# Fitting a minibinder to a MerR family regulator

A surface that mixes long, charged side chains with aromatic and aliphatic ones poses an awkward chemical problem. Covering its greasy parts releases water, which is favorable, but covering a charge is costly unless something replaces the water it loses. A 63-residue minibinder faced that trade on a bacterial MerR family transcriptional regulator.

Target sequence: MKTVNEVSKIAGISVRTLQYYDRIGLLKPTDYSDAGYRLYSDADVKQLQYILLFRELEFPLKEIKAIVHSKKFDEAEAVDQQITLLSLKRDRLEALLNFAKRIKSSGGTYMDFTVFDTGKIDDYARQA

Starting binder: PPALFADPEVRRLIDAENAAEASADSDSDDILRLVLDLNGRIVAWFERRGAPEAVDEYYRGPI

The two are predicted to dock like this:
């Protein structure tokens, strides 16, 4: 079992964030110490990893809560979805980087607004 | 120390944090951002007073 401070250090998120996740029912500690401190199991920390991956993918907290608490939640499927979304975001970032390089080399006259379209990423995320 | 928790400056911040969490839409990302901003201000207030032990007590609550 890990304390909230230990989990905060491992996960790189604030103690207050973990307390908030408990408050809203997103991630509840498995147990409490005799002094009332939150205690997290290895399974809780593993669940936090999936939550943080969805957070990096910019899923709203409401959607993450619904996904991870679903009776149909499958860790392997969630990871596959997360890998696909990360790959799409990487491809979009590469396109944006190349676009910025073209602006720089053109003296600021090159224009292409299609690189700002997030439709592929948004469409895939909504299917989950 | 308990007396610091009664100080009007920090009490206002703590009360605002509790009100944000009690809102009807408390599981929104906007409320989380507000809560984290208030948390940062509360911690800074205690640190400026040289009371890092108060930060630990602020976090030890049953919340």
């Amino acid at each position: 079992m890990k304390t909230v401070n230990e989990v905060s250090k491992i996960a790189g998120i604030s103690v207050r964030t973990l307390q908030y996740y408990d408050r809203i029912g997103l991630l509840k500690p498995t147990d409490y110490s005799d002094a009332g401190y939150r205690l997290y199991s290895d399974a809780d920390v593993k669940q936090l990893q999936y939550i943080l991956l969805f957070r990096e993918l910019e899923f709203p907290l409401k959607e993450i809560k619904a996904i991870v608490h679903s009776k149909k939640f499958d860790e392997a499927e969630a990871v596959d979805q997360q890998i696909t979304l990360l790959s799409l975001k990487r491809d979009r970032l590469e396109a944006l980087l190349n676009f910025a390089k073209r602006i720089k080399s053109s003296g600021g006259t090159y224009m292409d607004f299609t690189v700002f379209d997030t439709g592929k990423i948004d469409d895939y995320a909504r299917q989950a | 120390p308990p007396a610091l928790f009664a100080d009007p400056e920090v009490r206002r911040l703590i009360d605002a944090e509790n009100a944000a969490e009690a809102s009807a839409d408390s599981d929104s990302d906007d409320i989380l951002r507000l809560v984290l901003d208030l948390n940062g201000r509360i911690v800074a207030w205690f640190e400026r007073r040289g009371a890092p032990e108060a930060v630990d007590e602020y976090y030890r609550g049953p919340i």

All structures and binding effects here are model predictions, and experiments might show something different. Each design was built on and compared with the incumbent, the best design up to that point. Substitutions are always in the binder, and target residues are labelled as such.

## 1. Positions 21, 26, 28 and 60

The first design changed Glu21 to Trp, Ser26 to Val, Ser28 to Val and Arg60 to Tyr. The starting binder had no reliable placement on the target, so their original contacts were unknown. The result was expected to be a weaker binder. Its placement was also uncertain, leaving no contacts to explain why the greasier surface fared worse.

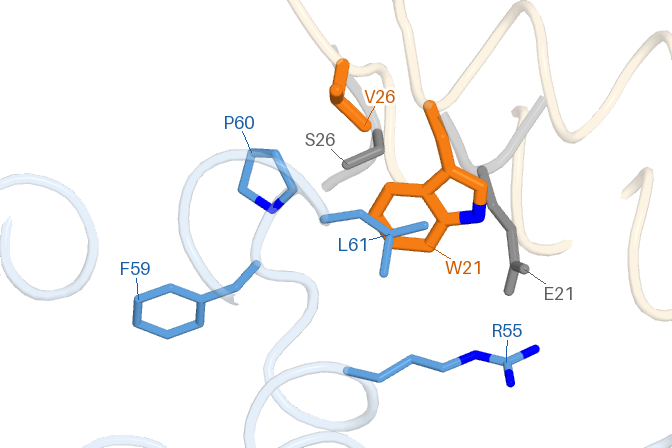
Glu21 to Trp and Ser26 to Val near target Arg55, Phe59, Pro60 and Leu61, with old side chains gray (overlaid on the new pose), new ones orange and target residues blue. Here and below, any dashes link polar atoms that lie close in one sampled model; the description keeps to bonds found in a majority of the models.

## 2. Positions 25, 28, 31 and 63

Next came Asp25 to Thr, Ser28 to Arg, Ile31 to Ser and Ile63 to Val, again at positions without known contacts. This too was expected to be a weaker binder than the start. No dependable pose emerged, so the cause remained open.

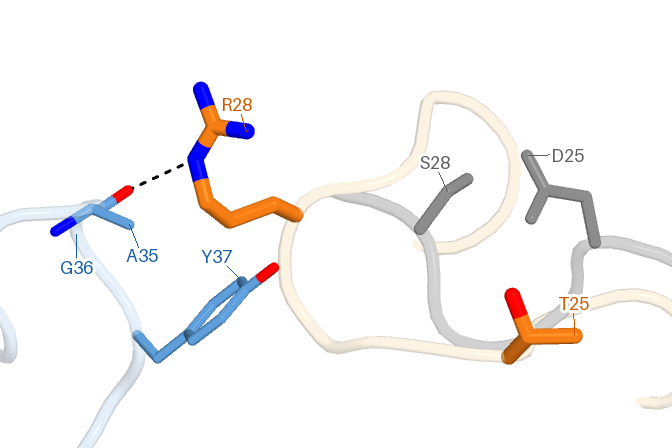
Ser28 to Arg and Asp25 to Thr, overlaid near target Ala35, Gly36 and Tyr37.

## 3. Positions 21, 32, 56 and 63

Still working from the unplaced starting binder, this design changed Glu21 to Asp, Leu32 to Phe, Asp56 to Glu and Ile63 to Arg. It was expected to be a stronger binder and became the incumbent.

A defined interface appeared. Phe32, on helix 3, nestled against target Thr17, Tyr20, Tyr21, Arg55 and Leu61. Asp21, on helix 2, formed salt bridges with target Arg16 and Arg23, and also packed against the latter and made a backbone hydrogen bond with it. Arg63 hydrogen-bonded to target Gln19, though close to the like charge of target Arg16, while Glu56 had no lasting contact. A ring on the nonpolar patch and a carboxylate between arginines plausibly anchored the binder, but neither substitution was tested alone.

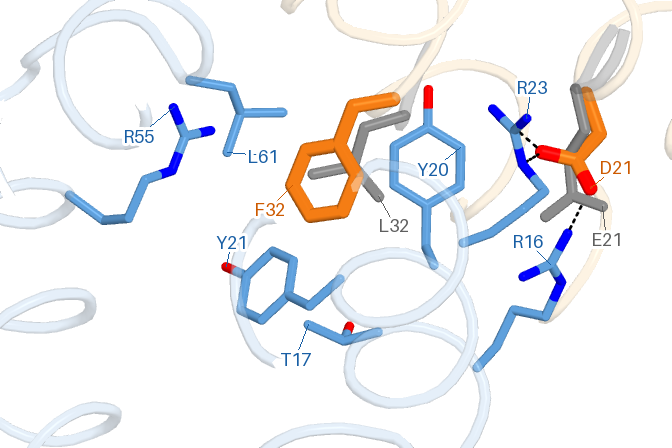
Leu32 to Phe and Glu21 to Asp with target Arg16, Thr17, Tyr20, Tyr21, Arg23, Arg55 and Leu61.

## 4. Positions 31 and 36

Helix 3 received Ile31 to Met and Leu36 to Phe. Ile31 had grazed target Tyr20, and Leu36 had rested on target Arg16 and Thr17. The pair was expected to give a much weaker binder, and the pose became uncertain. Perhaps this face of the helix had no room for a longer chain or another ring.

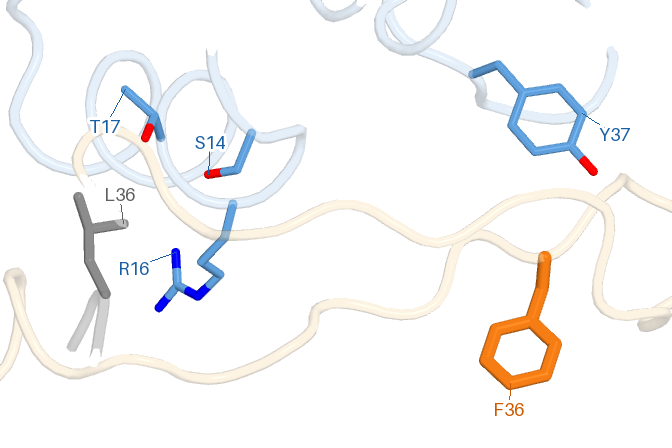
Leu36 to Phe, overlaid on the earlier pose beside target Ser14, Arg16, Thr17 and Tyr37.

## 5. Positions 27 and 59

This design changed Asp27 to Glu and Tyr59 to Ala. Asp27, in a loop, had touched target Ile24. Tyr59, on helix 4, had lain against target Val15 and Arg16, with a backbone hydrogen bond to target Gln19. A much weaker binder was expected, with no settled placement. Alanine cannot cover what a tyrosine ring covers, though the lengthened loop residue may have contributed.

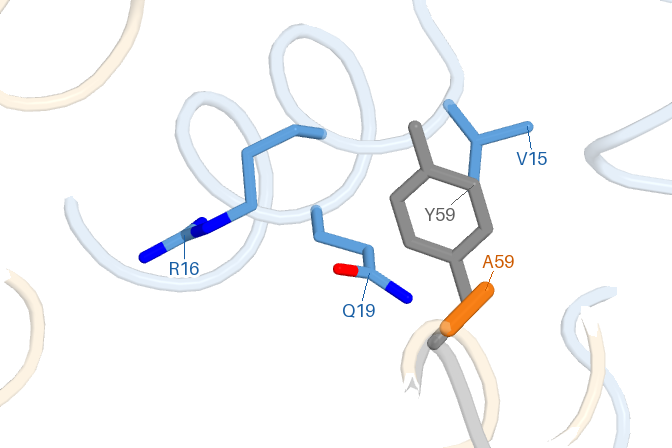
Tyr59 to Ala, overlaid on the earlier pose beside target Val15, Arg16 and Gln19.

## 6. Positions 32 and 58

Phe32 to Glu altered the residue on the patch around target Tyr20, Tyr21 and Leu61, while Tyr58 to Trp enlarged one that only brushed target Arg16. The design was expected to be a much weaker binder and could not be placed reliably. Burying a carboxylate on that largely nonpolar patch was probably costly, even with target Arg55 nearby.

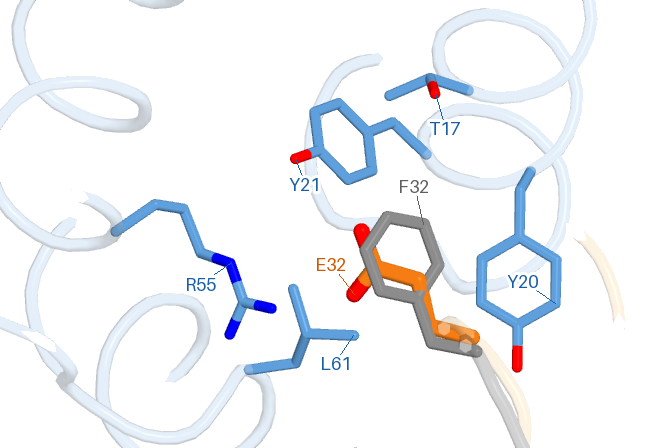
Phe32 to Glu, overlaid on the earlier pose among target Thr17, Tyr20, Tyr21, Arg55 and Leu61.

## 7. Positions 21, 26, 27 and 35

Here the substitutions were Asp21 to Glu, Ser26 to Phe, Asp27 to Arg and Val35 to Trp. Asp21 had bridged target Arg16 and Arg23, Ser26 had hydrogen-bonded with target Tyr20 and Arg23, Asp27 had touched target Ile24, and Val35 had leaned on target Arg16 and Tyr20.

Together they were expected to make a much weaker binder, and no clear pose survived. Every side chain grew, so crowding was plausible, as was repulsion between the new arginine and this basic surface.

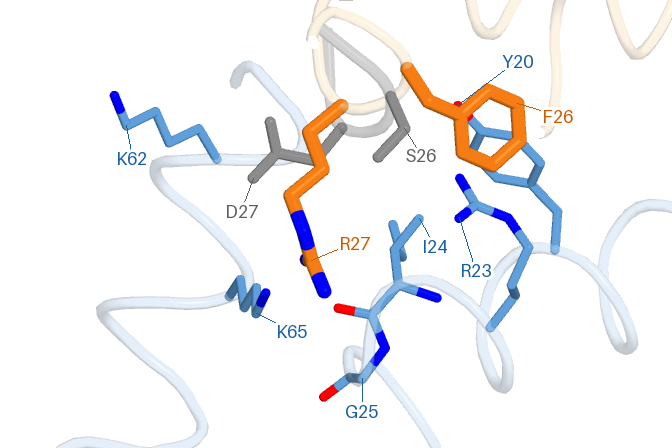
Asp27 to Arg and Ser26 to Phe, overlaid on the earlier pose near target Tyr20, Arg23, Ile24 and Lys62.

## 8. Positions 32 and 36

Phe32 to His and Leu36 to Glu replaced neighbors on helix 3, the first packed around target Tyr20 and Tyr21, the second against target Arg16 and Thr17. The expectation was a much weaker binder. Its contacts were unreliable, but both replacements were more polar, suggesting that this stretch relied on hydrophobic packing.

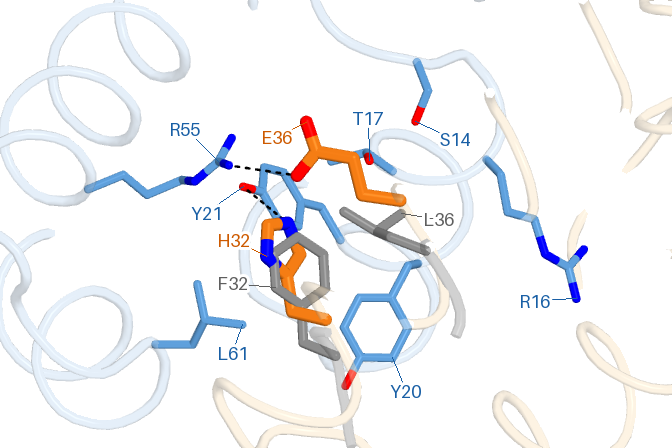
Phe32 to His and Leu36 to Glu with target Arg16, Thr17, Tyr20, Tyr21, Arg55 and Leu61.

## 9. Positions 39 and 60

Asn39, which lay against target Arg16, went to Asp, and Arg60, which lay against target Tyr37, went to Leu. This design was expected to be a much weaker binder, without a trustworthy pose. An acid beside an arginine was evidently no guarantee. Losing the attraction that an arginine can have for an aromatic ring might have mattered, but the two effects could not be separated.

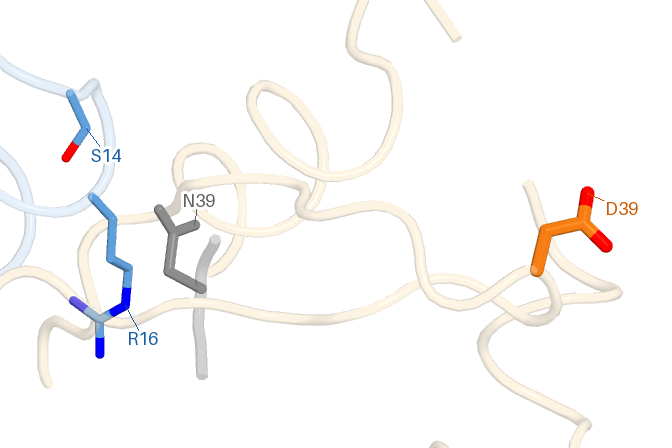
Asn39 to Asp, overlaid on the earlier pose beside target Ser14 and Arg16.

## 10. Positions 29 and 32

Asp29 to Trp was paired with Phe32 to Tyr. Asp29 had formed a salt bridge with target Arg55, touched target Pro60 and hydrogen-bonded to the backbone of target Leu61; Phe32 had occupied the adjoining patch. A much weaker binder was expected, and the placement turned doubtful. Tryptophan could not reproduce the carboxylate's interactions, and the tyrosine hydroxyl may have lacked room or a partner.

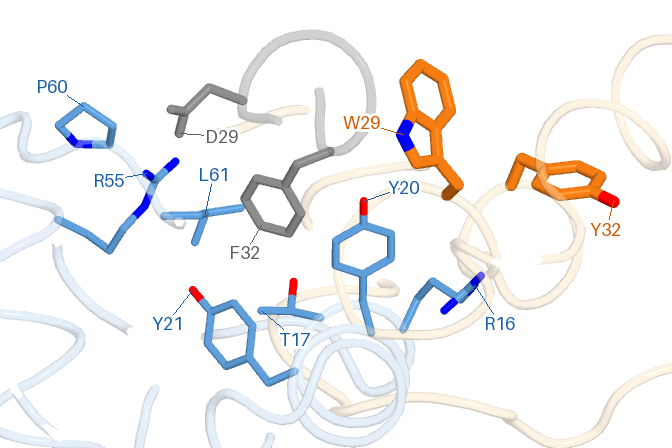
Asp29 to Trp and Phe32 to Tyr, overlaid on the earlier pose near target Tyr20, Tyr21, Arg55, Pro60 and Leu61.

## 11. Positions 17 and 63

This design changed Glu17 to Trp and Arg63 to Glu. Glu17 had formed a salt bridge with target Arg16, while Arg63 had sat near that same arginine and hydrogen-bonded to target Gln19. The variant was expected to be a weaker binder, again with an uncertain pose. Any relief from like-charge repulsion at the tail apparently failed to offset the loss of the existing polar contacts.

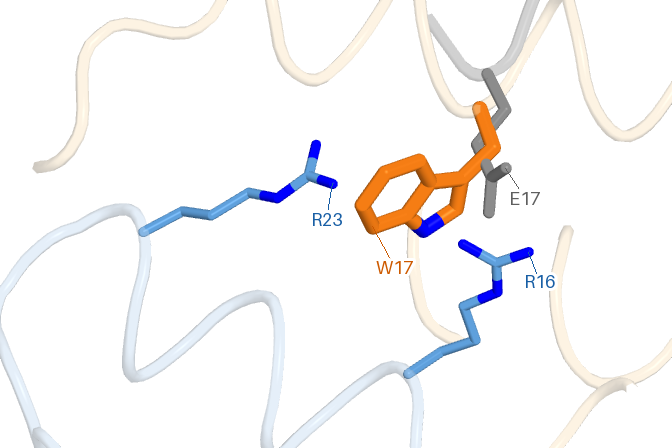
Glu17 to Trp beside target Arg16 and Arg23.

## 12. Positions 29, 32, 35 and 60

Asp29 to Glu, Phe32 to Tyr, Val35 to Pro and Arg60 to Asn came together. The old residues had met, respectively, target Arg55 and the Leu61 backbone, the patch around target Tyr21, target Arg16 and Tyr20, and target Tyr37. The outcome was expected to be a much weaker binder, lacking a defined pose. Proline in mid-helix breaks backbone hydrogen bonding and may have bent helix 3, though the other substitutions were also suspects.

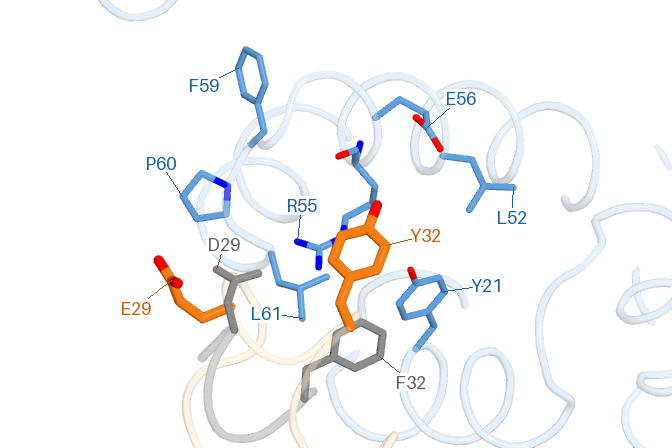
Phe32 to Tyr and Asp29 to Glu, overlaid on the earlier pose near target Tyr21, Arg55, Pro60 and Leu61.

## 13. Positions 39 and 56

Asn39 to Ser shortened a residue touching target Arg16, and Glu56 to Ser replaced one with no persistent target contact. This was expected to be a much weaker binder, and its placement became unreliable. Serine may have fallen short of the arginine, but the contacts hardly explained so large a drop.

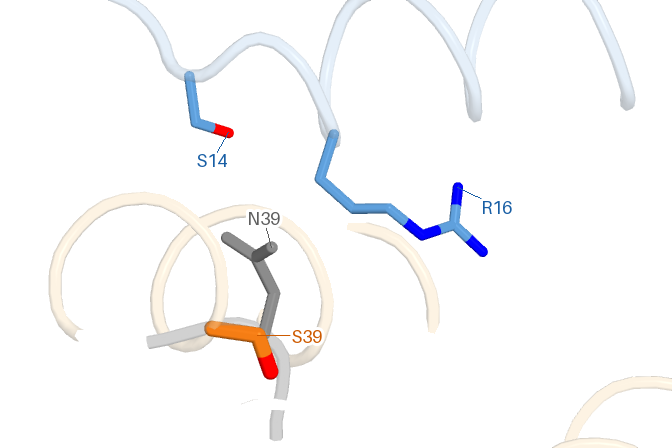
Asn39 to Ser, overlaid on the earlier pose beside target Ser14 and Arg16.

## 14. Positions 36 and 63

Leu36 to Val trimmed a contact with target Arg16 and Thr17, and Arg63 to Lys replaced the hydrogen-bond partner of target Gln19. Conservative as they were, they were expected to yield a much weaker binder, with no firm pose. Valine is shorter and less suited to helices than leucine, while lysine offers a different hydrogen-bonding geometry from arginine; either could have mattered.

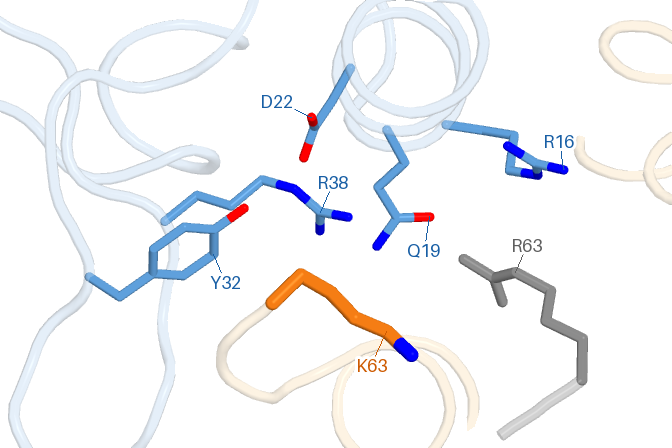
Arg63 to Lys, overlaid on the earlier pose near target Arg16, Gln19 and Asp22.

## 15. Positions 28, 31, 49 and 61

This design changed Ser28 to Pro, Ile31 to Ala, Arg49 to His and Gly61 to Arg. Ser28 had skimmed target Tyr20 and Leu61, Ile31 had grazed target Tyr20, and the others had no regular contact. It was expected to be a much stronger binder and took over as the incumbent.

Pro28 made a backbone hydrogen bond with target Tyr20, and Ala31 still touched that ring lightly. His49 and Arg61 made no steady contact. Nearby, binder Ala24 now packed on target Tyr20 and Arg23, and Asp25 gained a salt bridge to target Arg23. Lost were Ser26's backbone bond with target Tyr20, Asp27's contact with target Ile24 and Leu36's with target Arg16. Proline is well suited to the start of a helix and, with the smaller alanine, may have let the binder settle around target Tyr20, although no substitution was isolated.

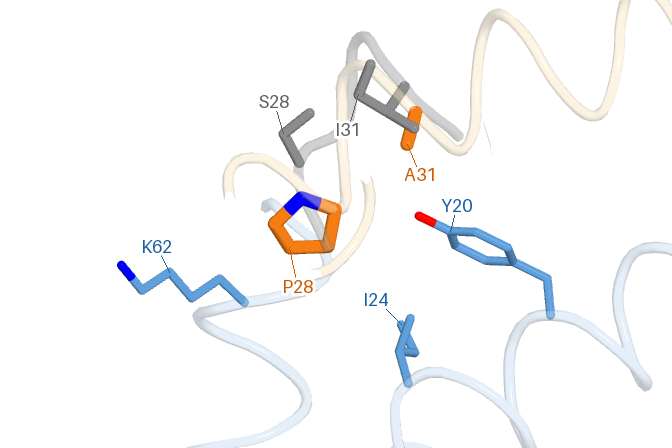
Ser28 to Pro and Ile31 to Ala with target Tyr20, Ile24 and Lys62.

## 16. Positions 17, 21, 59 and 63

The substitutions were Glu17 to Tyr, Asp21 to Trp, Tyr59 to Ile and Arg63 to His. All four old residues had touched target Arg16; Asp21 also paired with target Arg23, and Tyr59 and Arg63 hydrogen-bonded with target Gln19. A much weaker binder was expected, and confidence in the pose vanished. Aromatic rings probably could not stand in for the salt bridges, and isoleucine covered less surface than tyrosine.

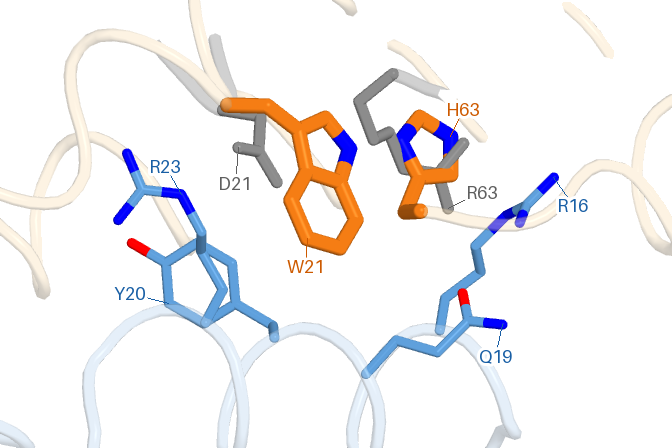
Asp21 to Trp and Arg63 to His with target Arg16, Gln19, Tyr20 and Arg23.

## 17. Positions 10 and 17

Val10 to Tyr changed a residue with no steady target contact, and Glu17 to Asp shortened one that packed against target Arg16 and formed a salt bridge with it. The design was expected to be a stronger binder and became the incumbent.

Asp17 kept the salt bridge without the packing, and Tyr10 remained uninvolved. Binder Asp29 gained a hydrogen bond to the backbone of target Lys62, while Arg63 lost its packing on target Arg16 and its bond to target Gln19. The shorter acid may have held its partner with less flexibility, though an indirect effect of Tyr10 could not be excluded.

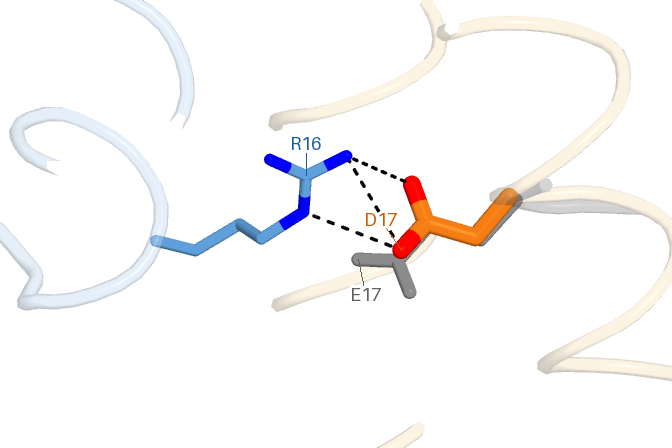
Glu17 to Asp beside target Arg16.

## What the predictions favor

Design 17, carrying the substitutions from designs 3 and 15 as well as its own, was the best overall. It had a confidently modelled interface and was expected to be a much stronger binder than the start.

Final binder: PPALFADPEYRRLIDADNAADASADSDPDDAFRLVLDLNGRIVAWFERHGAPEAVEEYYRRPR

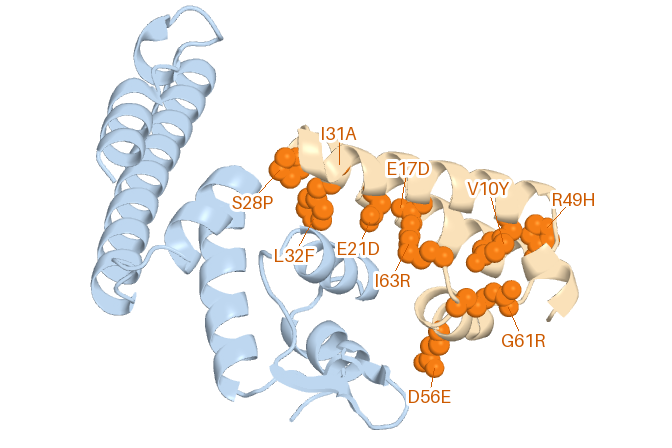
The final complex, with the target pale blue, the binder pale orange and side chains that differ from the start shown as orange spheres.

Because substitutions always came in groups, the preferences at individual positions are inferences. The predictions favor short acids at binder positions 17, 21 and 25 to meet target Arg16 and Arg23, and Asp29 against the backbone of target Leu61 and Lys62. Between them, they favor Phe32 on the patch formed by target Thr17, Tyr20, Tyr21, Arg55 and Leu61, with compact Ala24, Pro28, Ala31 and Val35 around target Tyr20. At the flank, they favor keeping Leu36 and Asn39 on helix 3, Tyr59 against target Val15 and Arg16, and Arg60 against target Tyr37.

The predictions argue against adding polarity at position 32, even a hydroxyl, replacing the interface acids with aromatics, putting bulk around target Tyr20, or placing proline in the middle of helix 3.